# A helical minibinder against EthD

The starting design was a 71-residue minibinder that laid its second and third helices against a mostly helical surface of the bacterial ethyl tert-butyl ether degradation protein EthD. All structures and outcomes were computed rather than measured, so every effect on binding is a prediction.

Target sequence: MIVRQALFEGTIRPGREQAFRGYVEEKLVPLWRAFPGVREVRVLHAVDRDEGAPAFAMILSTTYDDREALARALASPVRYESRELTKGLLEMFEGHIHHHVFDLDARSTA

Starting design: NEPRYSKAELDKILDALWEEAKKEMEGMDRGAKAKYFVEFIVPISMEFLDDFGSMSYYDSMLDRAYDFLMK

From binder helix 2, Val38, Val42, Met46 and Leu49 packed along the target between Arg67 and Pro77, while Asp50 paired with target Arg67. From helix 3, Met55, Tyr58, Leu62 and Tyr66 covered a patch that included target Leu70, Ala71, Leu74, Tyr80 and Val101. Binder Asp59, Asp63 and Asp67 formed salt bridges to a basic group of target residues, Arg4, Arg79 and Arg83. Each trial was compared with the reference, the best design up to that point.

Trial 1. W18F with E19A scored far above the starting design and became the reference. Both positions lay in binder helix 1 and had no stable contact with the target before or after. Elsewhere, binder Leu62 gained packing against target Arg79, while Val42 and Asp59 lost theirs against target Ala75 and Leu74. These shifts did not explain so large a gain. An effect on the binder's own fold was possible, but neither change was tested alone.

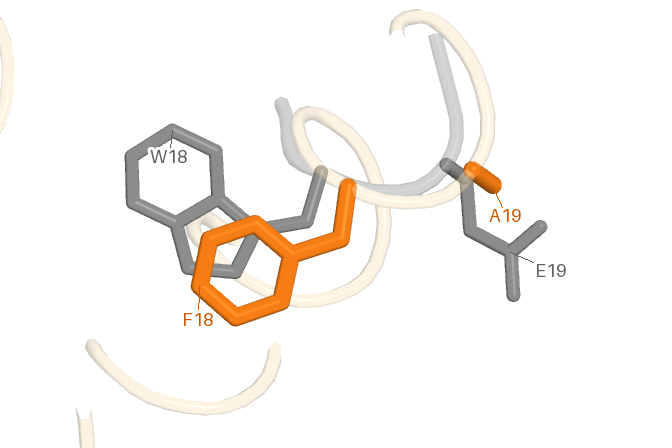
W18F and E19A, with old side chains in gray and new ones in orange; target residues, blue in other close-ups, are too distant to be drawn. Here and below, any dashes link polar atoms that lie close in one sampled model; the text follows the consensus of the predictions, so the two can differ.

Trial 2. L49E with Y57E scored below the reference. In binder helix 2, Leu49 had packed against target Arg67, Glu68 and Ala71 and made a backbone hydrogen bond to Arg67. Glu49 instead paired with target Arg72, the pose shifted, and binder Asp50 lost its salt bridge to target Arg67. Position 57 in helix 3 stayed out of the interface. The new charge pairs, including binder Arg30 with target Glu84, apparently did not repay these losses.

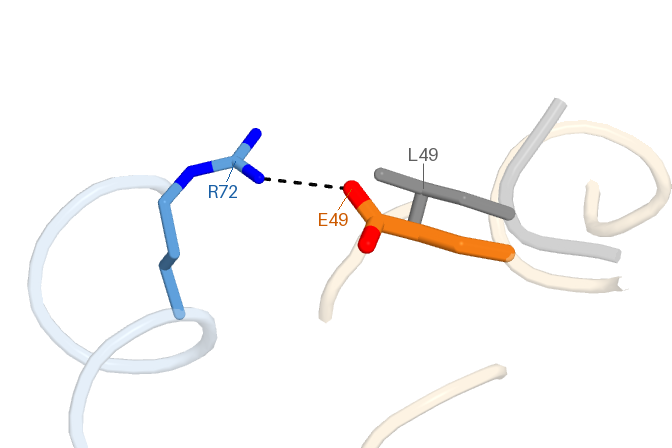
L49E and target Arg72, with the old binder superimposed on the new pose.

Trial 3. Together, L49A, M55E and Y66I scored far below the reference. The variant could not be placed reliably, so its contacts were unknown. Binder Leu49 had lain against target Arg67, Glu68 and Ala71, Met55 against target Arg67, Leu70 and Val101, and Tyr66 against target Tyr80. Trimming the leucine, replacing the methionine with a charge and removing the aromatic ring may have weakened packing across the site.

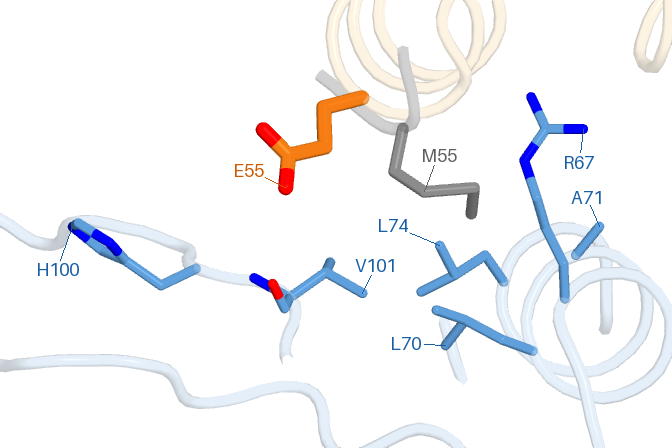
M55E, with the variant laid onto the earlier design's pose, among target Arg67, Leu70, Ala71, Leu74, His100 and Val101.

Trial 4. The design carrying D50K, D63Q and Y66Q scored far below the reference. In binder helix 2, Lys50 offered nothing in place of the salt bridge to target Arg67. In helix 3, Gln63 exchanged salt bridges with target Arg79 and Arg83 for a hydrogen bond to Arg83. Gln66 also bonded to that arginine and still touched target Tyr80. Neutral hydrogen bonds were probably poor substitutes for charge pairing on this arginine-rich surface.

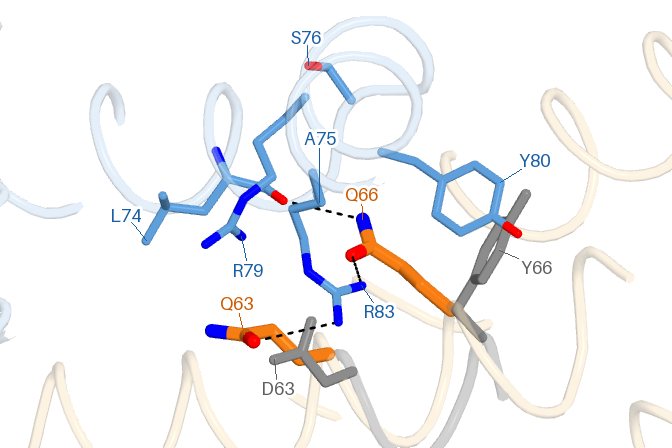
Y66Q and D63Q with target Leu74, Ala75, Ser76, Arg79, Tyr80 and Arg83.

Trial 5. S54D and D63W put the score far below that of the reference. Asp54, in a binder loop, only grazed target Arg67. Binder Trp63 spread over target Arg79, Tyr80 and Arg83 but could not keep the aspartate's salt bridges to the arginines. The result suggested that charge was worth more here than added bulk, although the loop change may have contributed.

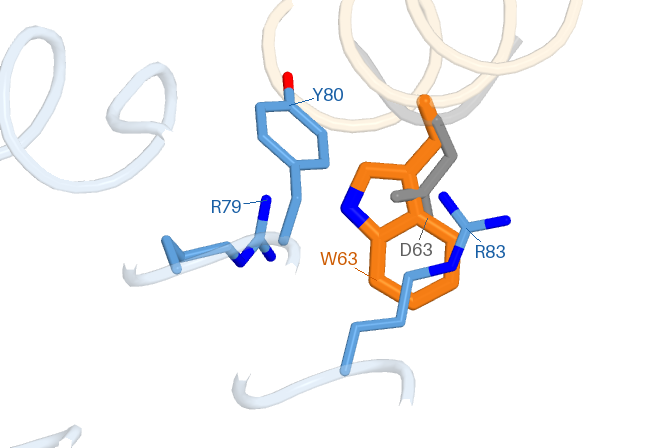
D63W beside target Arg79, Tyr80 and Arg83.

Trial 6. M55Q alone scored far below the reference. Met55, early in binder helix 3, had rested against target Arg67, Leu70 and Val101, and the variant yielded no dependable pose. Glutamine is close to methionine in length but ends in an amide that needs hydrogen-bond partners. The likely cause was polarity in a largely hydrophobic contact, which also fitted the glutamate in trial 3.

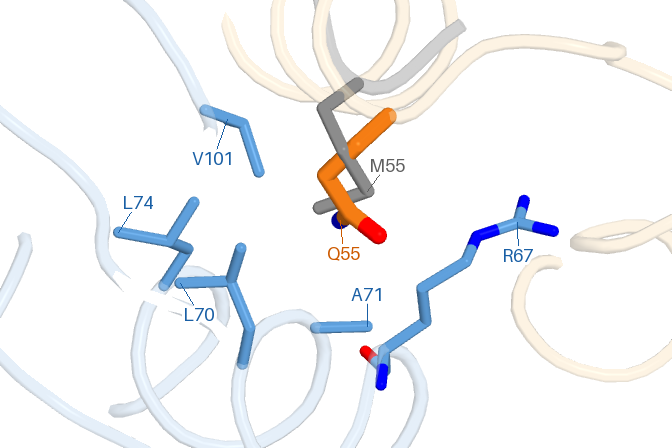
M55Q with target Arg67, Leu70, Ala71, Leu74 and Val101.

Trial 7. With A34E, the design scored far below the reference. Neither side chain at this position in binder helix 2 engaged the target consistently. Binder Val42 and Asp59 regained packing against target Ala75 and Leu74, and Leu62 lost its contact with target Arg79. The contacts did not account for the drop.

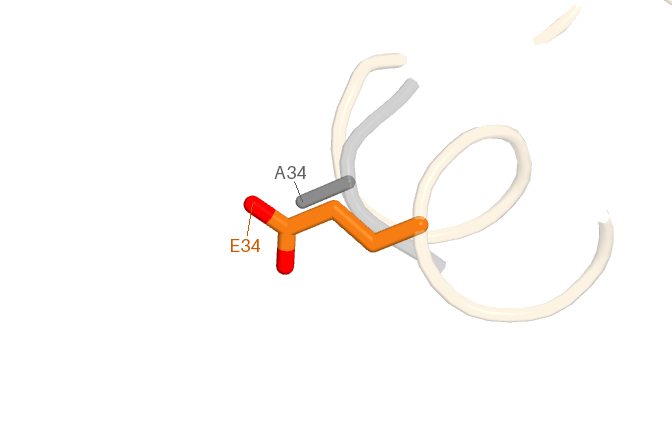
A34E, with no target residue near enough to be drawn.

Trial 8. D59E scored below the reference. In binder helix 3, Glu59 kept the salt bridges to target Arg4 and Arg79 and added packing against target Leu74 and Arg79, while binder Leu62 lost contact with Arg79. Because the charge was unchanged, the extra methylene presumably fitted less well or cost more to hold still.

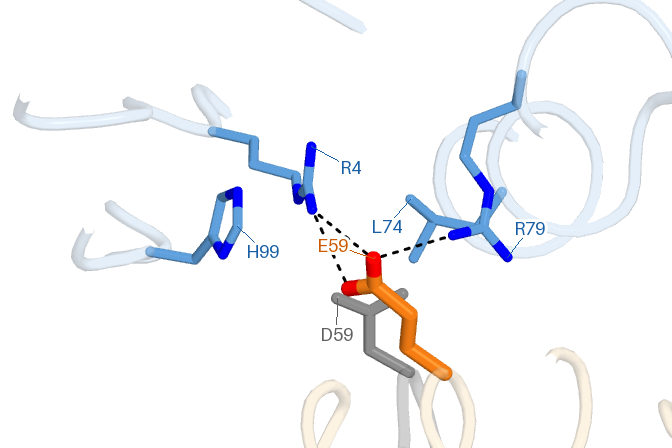
D59E among target Arg4, Leu74, Arg79 and His99.

Trial 9. V42M scored above the reference and was carried forward. Val42, in binder helix 2, had only brushed target Arg72 and Ala75, whereas Met42 packed against both. Binder Phe52 also gained a backbone hydrogen bond to target Arg67. The longer, flexible side chain appeared to fill a gap that valine left open in this pose.

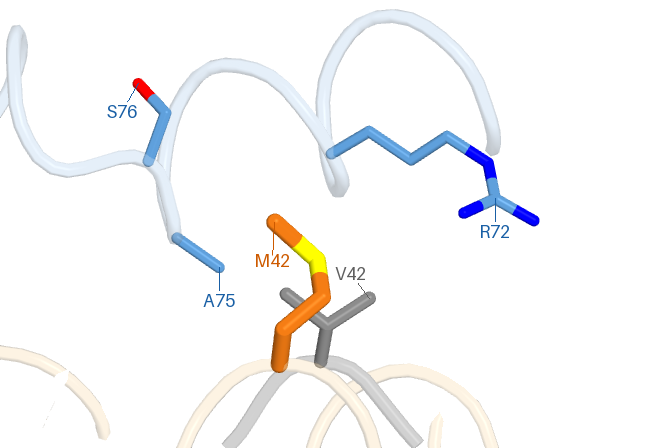
V42M beside target Arg72, Ala75 and Ser76.

Trial 10. D59N scored far below the new reference. Binder Asn59 hydrogen-bonded to target Arg79 and touched target Leu74, but the salt bridges to target Arg4 and Arg79 were gone. Asparagine has nearly the shape of aspartate, so the missing charge was the probable cause. Taken with trial 8, this pointed to a preference for a side chain both acidic and short.

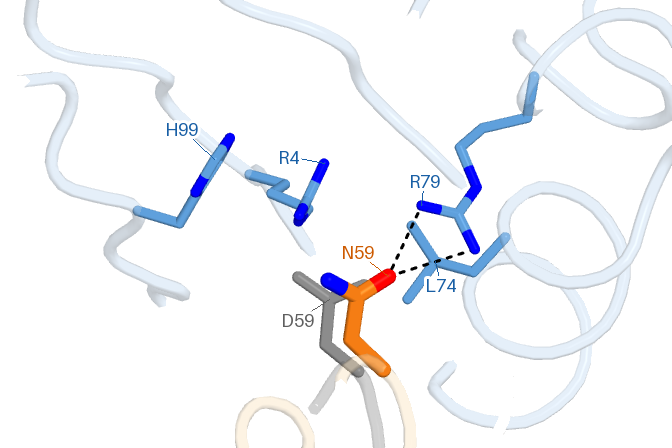
D59N with target Arg4, Leu74, Arg79 and His99.

Trial 11. Combining M46E and Y66L gave a score far below the reference. Met46 in binder helix 2 had packed against target Ala71 and Arg72, but Glu46 found no lasting partner. Binder Leu66 still touched target Tyr80 and also reached Arg83, while binder Asp50 came near the like-charged target Glu68. Lost packing at position 46 was a plausible cause, though it could not be separated from removal of the tyrosine.

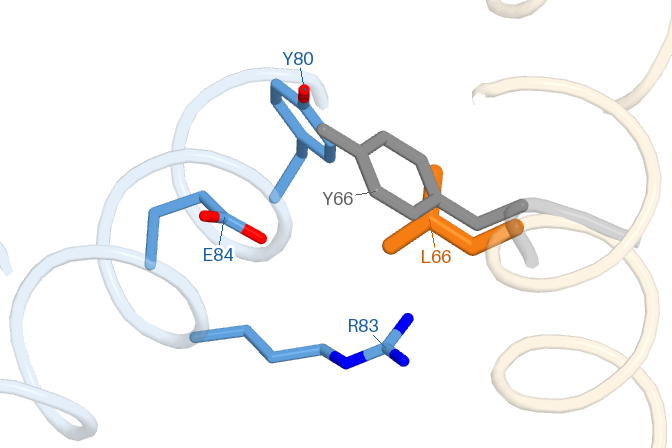
Y66L beside target Tyr80, Arg83 and Glu84.

Trial 12. N1G, M42V and P43G together scored above the reference and were all kept, undoing the change from trial 9. The pose shifted, and binder Val42 packed against target Glu68, Ala71 and Arg72, where Met42 had met Arg72 and Ala75. Binder Val38 and Ile41 settled on target Ala75, and Glu39 gained a salt bridge to target Arg72. Neither the binder's N-terminal residue nor position 43 held a target contact before or after. Removing a proline, which lacks the amide hydrogen used in helical bonding, may have let helix 2 reseat, but no trial isolated that change.

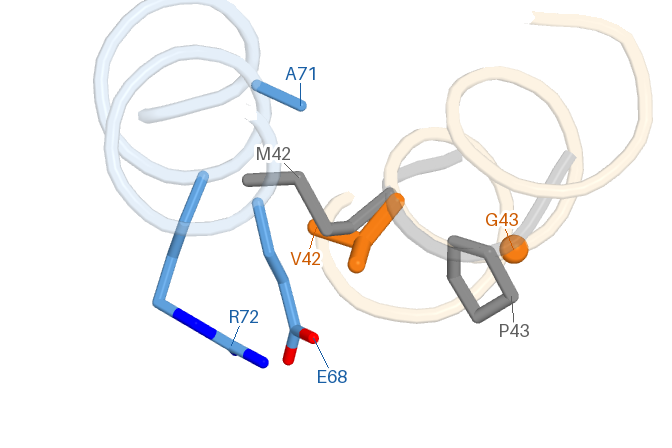
M42V and P43G with target Glu68, Ala71 and Arg72, the old binder superimposed on the new pose.

Trial 13. L62R scored far below the updated reference. In binder helix 3, Arg62 preserved the leucine's packing against target Leu74 and its backbone hydrogen bond to target Tyr80. It also brought a positive charge close to target Arg4 and Arg79, making repulsion the likeliest explanation.

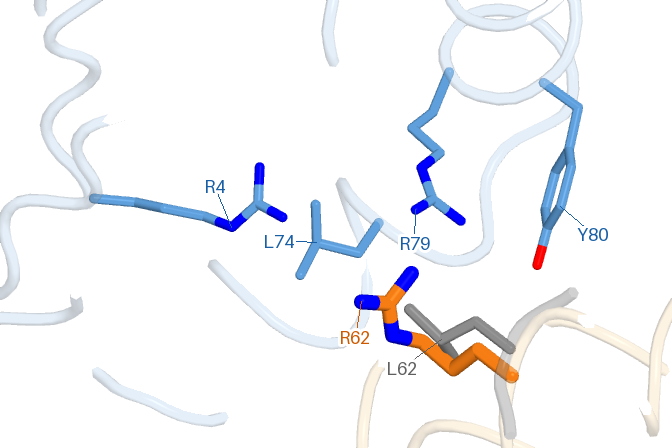
L62R among target Arg4, Leu74, Arg79 and Tyr80.

Trial 14. The variant with F37L, M55H and D63L scored below the reference. In binder helix 2, Phe37 had leaned on target Tyr80, whereas Leu37 merely skimmed target Ala75. Binder Met55 had contacted target His99 and Val101 in the shifted pose; His55 kept Val101 and hydrogen-bonded to target Arg4. Binder Leu63 traded the salt bridge with target Arg83 for packing against Tyr80 and Arg83. Lost aromatic packing, lost charge and greater polarity at position 55 could each have contributed.

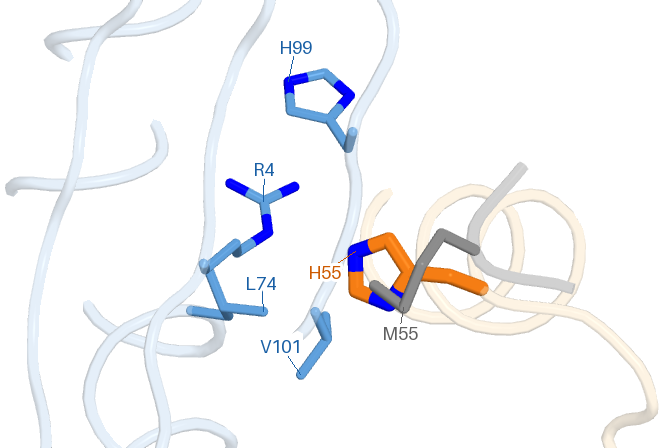
M55H with target Arg4, Leu74, His99 and Val101.

Trial 15. F37W, M46K and L62F left the design scoring below the reference. Binder Trp37 kept contact with target Tyr80 and hydrogen-bonded to the backbone of target Ala75. Lys46 replaced packing against target Arg67 and Glu68 with a salt bridge to Glu68. Phe62 reached beyond target Leu74 to Ala71 and Ala75, while binder Val38 lost its hold on Ala75. The larger rings may have crowded that patch, but the contacts gave no clear explanation.

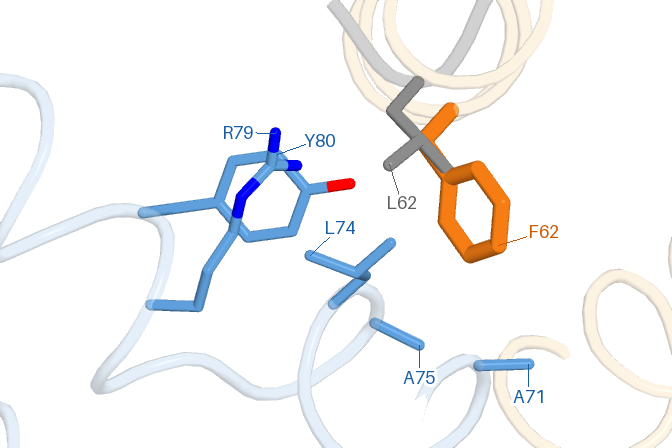
L62F among target Ala71, Leu74, Ala75, Arg79 and Tyr80.

Trial 16. E39A with L62I scored far below the reference. Ala39, in binder helix 2, gave up the salt bridge to target Arg72. Binder Ile62 still packed against target Leu74 but lost the backbone hydrogen bond to target Tyr80, perhaps because its branch lies closer to the main chain. Either loss could have mattered, and new salt bridges from binder Asp59 and Asp63 to target Arg79 evidently did not compensate.

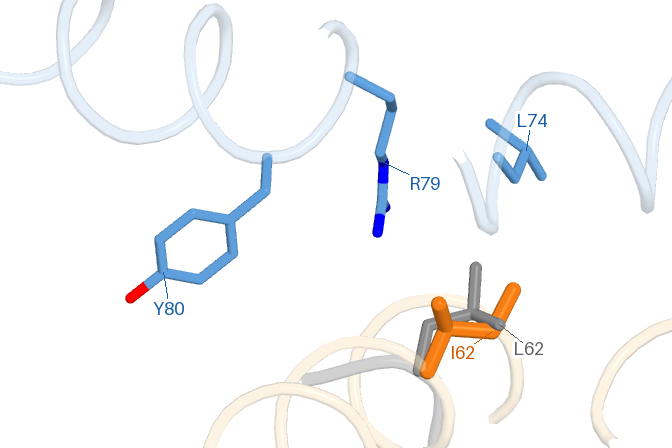
L62I beside target Leu74, Arg79 and Tyr80.

The best design overall came from trial 12 and differed from the start by N1G, W18F, E19A and P43G. It scored far above the starting design, and its interface was predicted with confidence.

Final design: GEPRYSKAELDKILDALFAEAKKEMEGMDRGAKAKYFVEFIVGISMEFLDDFGSMSYYDSMLDRAYDFLMK

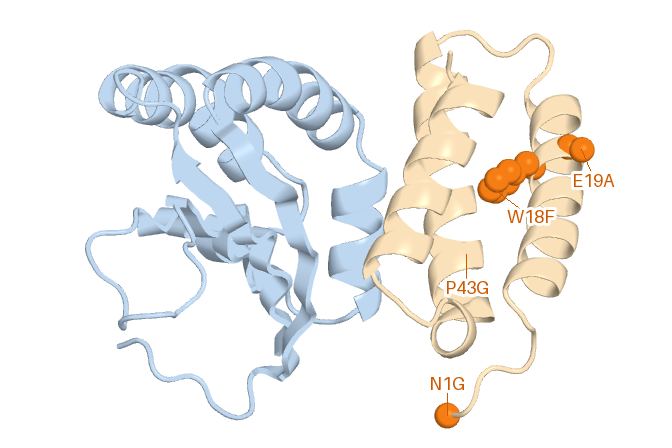
The whole final complex, with the target in pale blue, the binder in pale orange and side chains that differ from the start as orange spheres.

Against this target, the predictions favored hydrophobic packing bordered by acidic side chains. Binder helix 3 supplied Met55 against target His99 and Val101, Leu62 against target Leu74, and Tyr66 against target Tyr80. Helix 2 added Phe37 at target Tyr80 and a nonpolar strip of Val38, Ile41, Val42, Met46 and Leu49 along target Arg67 to Ala75. Binder Glu39, Asp59 and Asp63 paired with target Arg72, Arg4 and Arg83, respectively. Single changes gave the firmest support for a nonpolar side chain at binder position 55, a short acid at 59 and an uncharged, leucine-like residue at 62. The evidence for positions 37, 39, 46, 49, 63 and 66 came only from combined changes, and the size that suited position 42 seemed to depend on the pose.

The predictions disfavored neutralizing the acids, placing positive charge near the target's arginines and making the packing positions polar. Additional contacts alone did not ensure better predicted binding. None of the lasting changes was in steady contact with the target, which suggested that residues shaping the binder's helices deserve attention alongside those at the interface.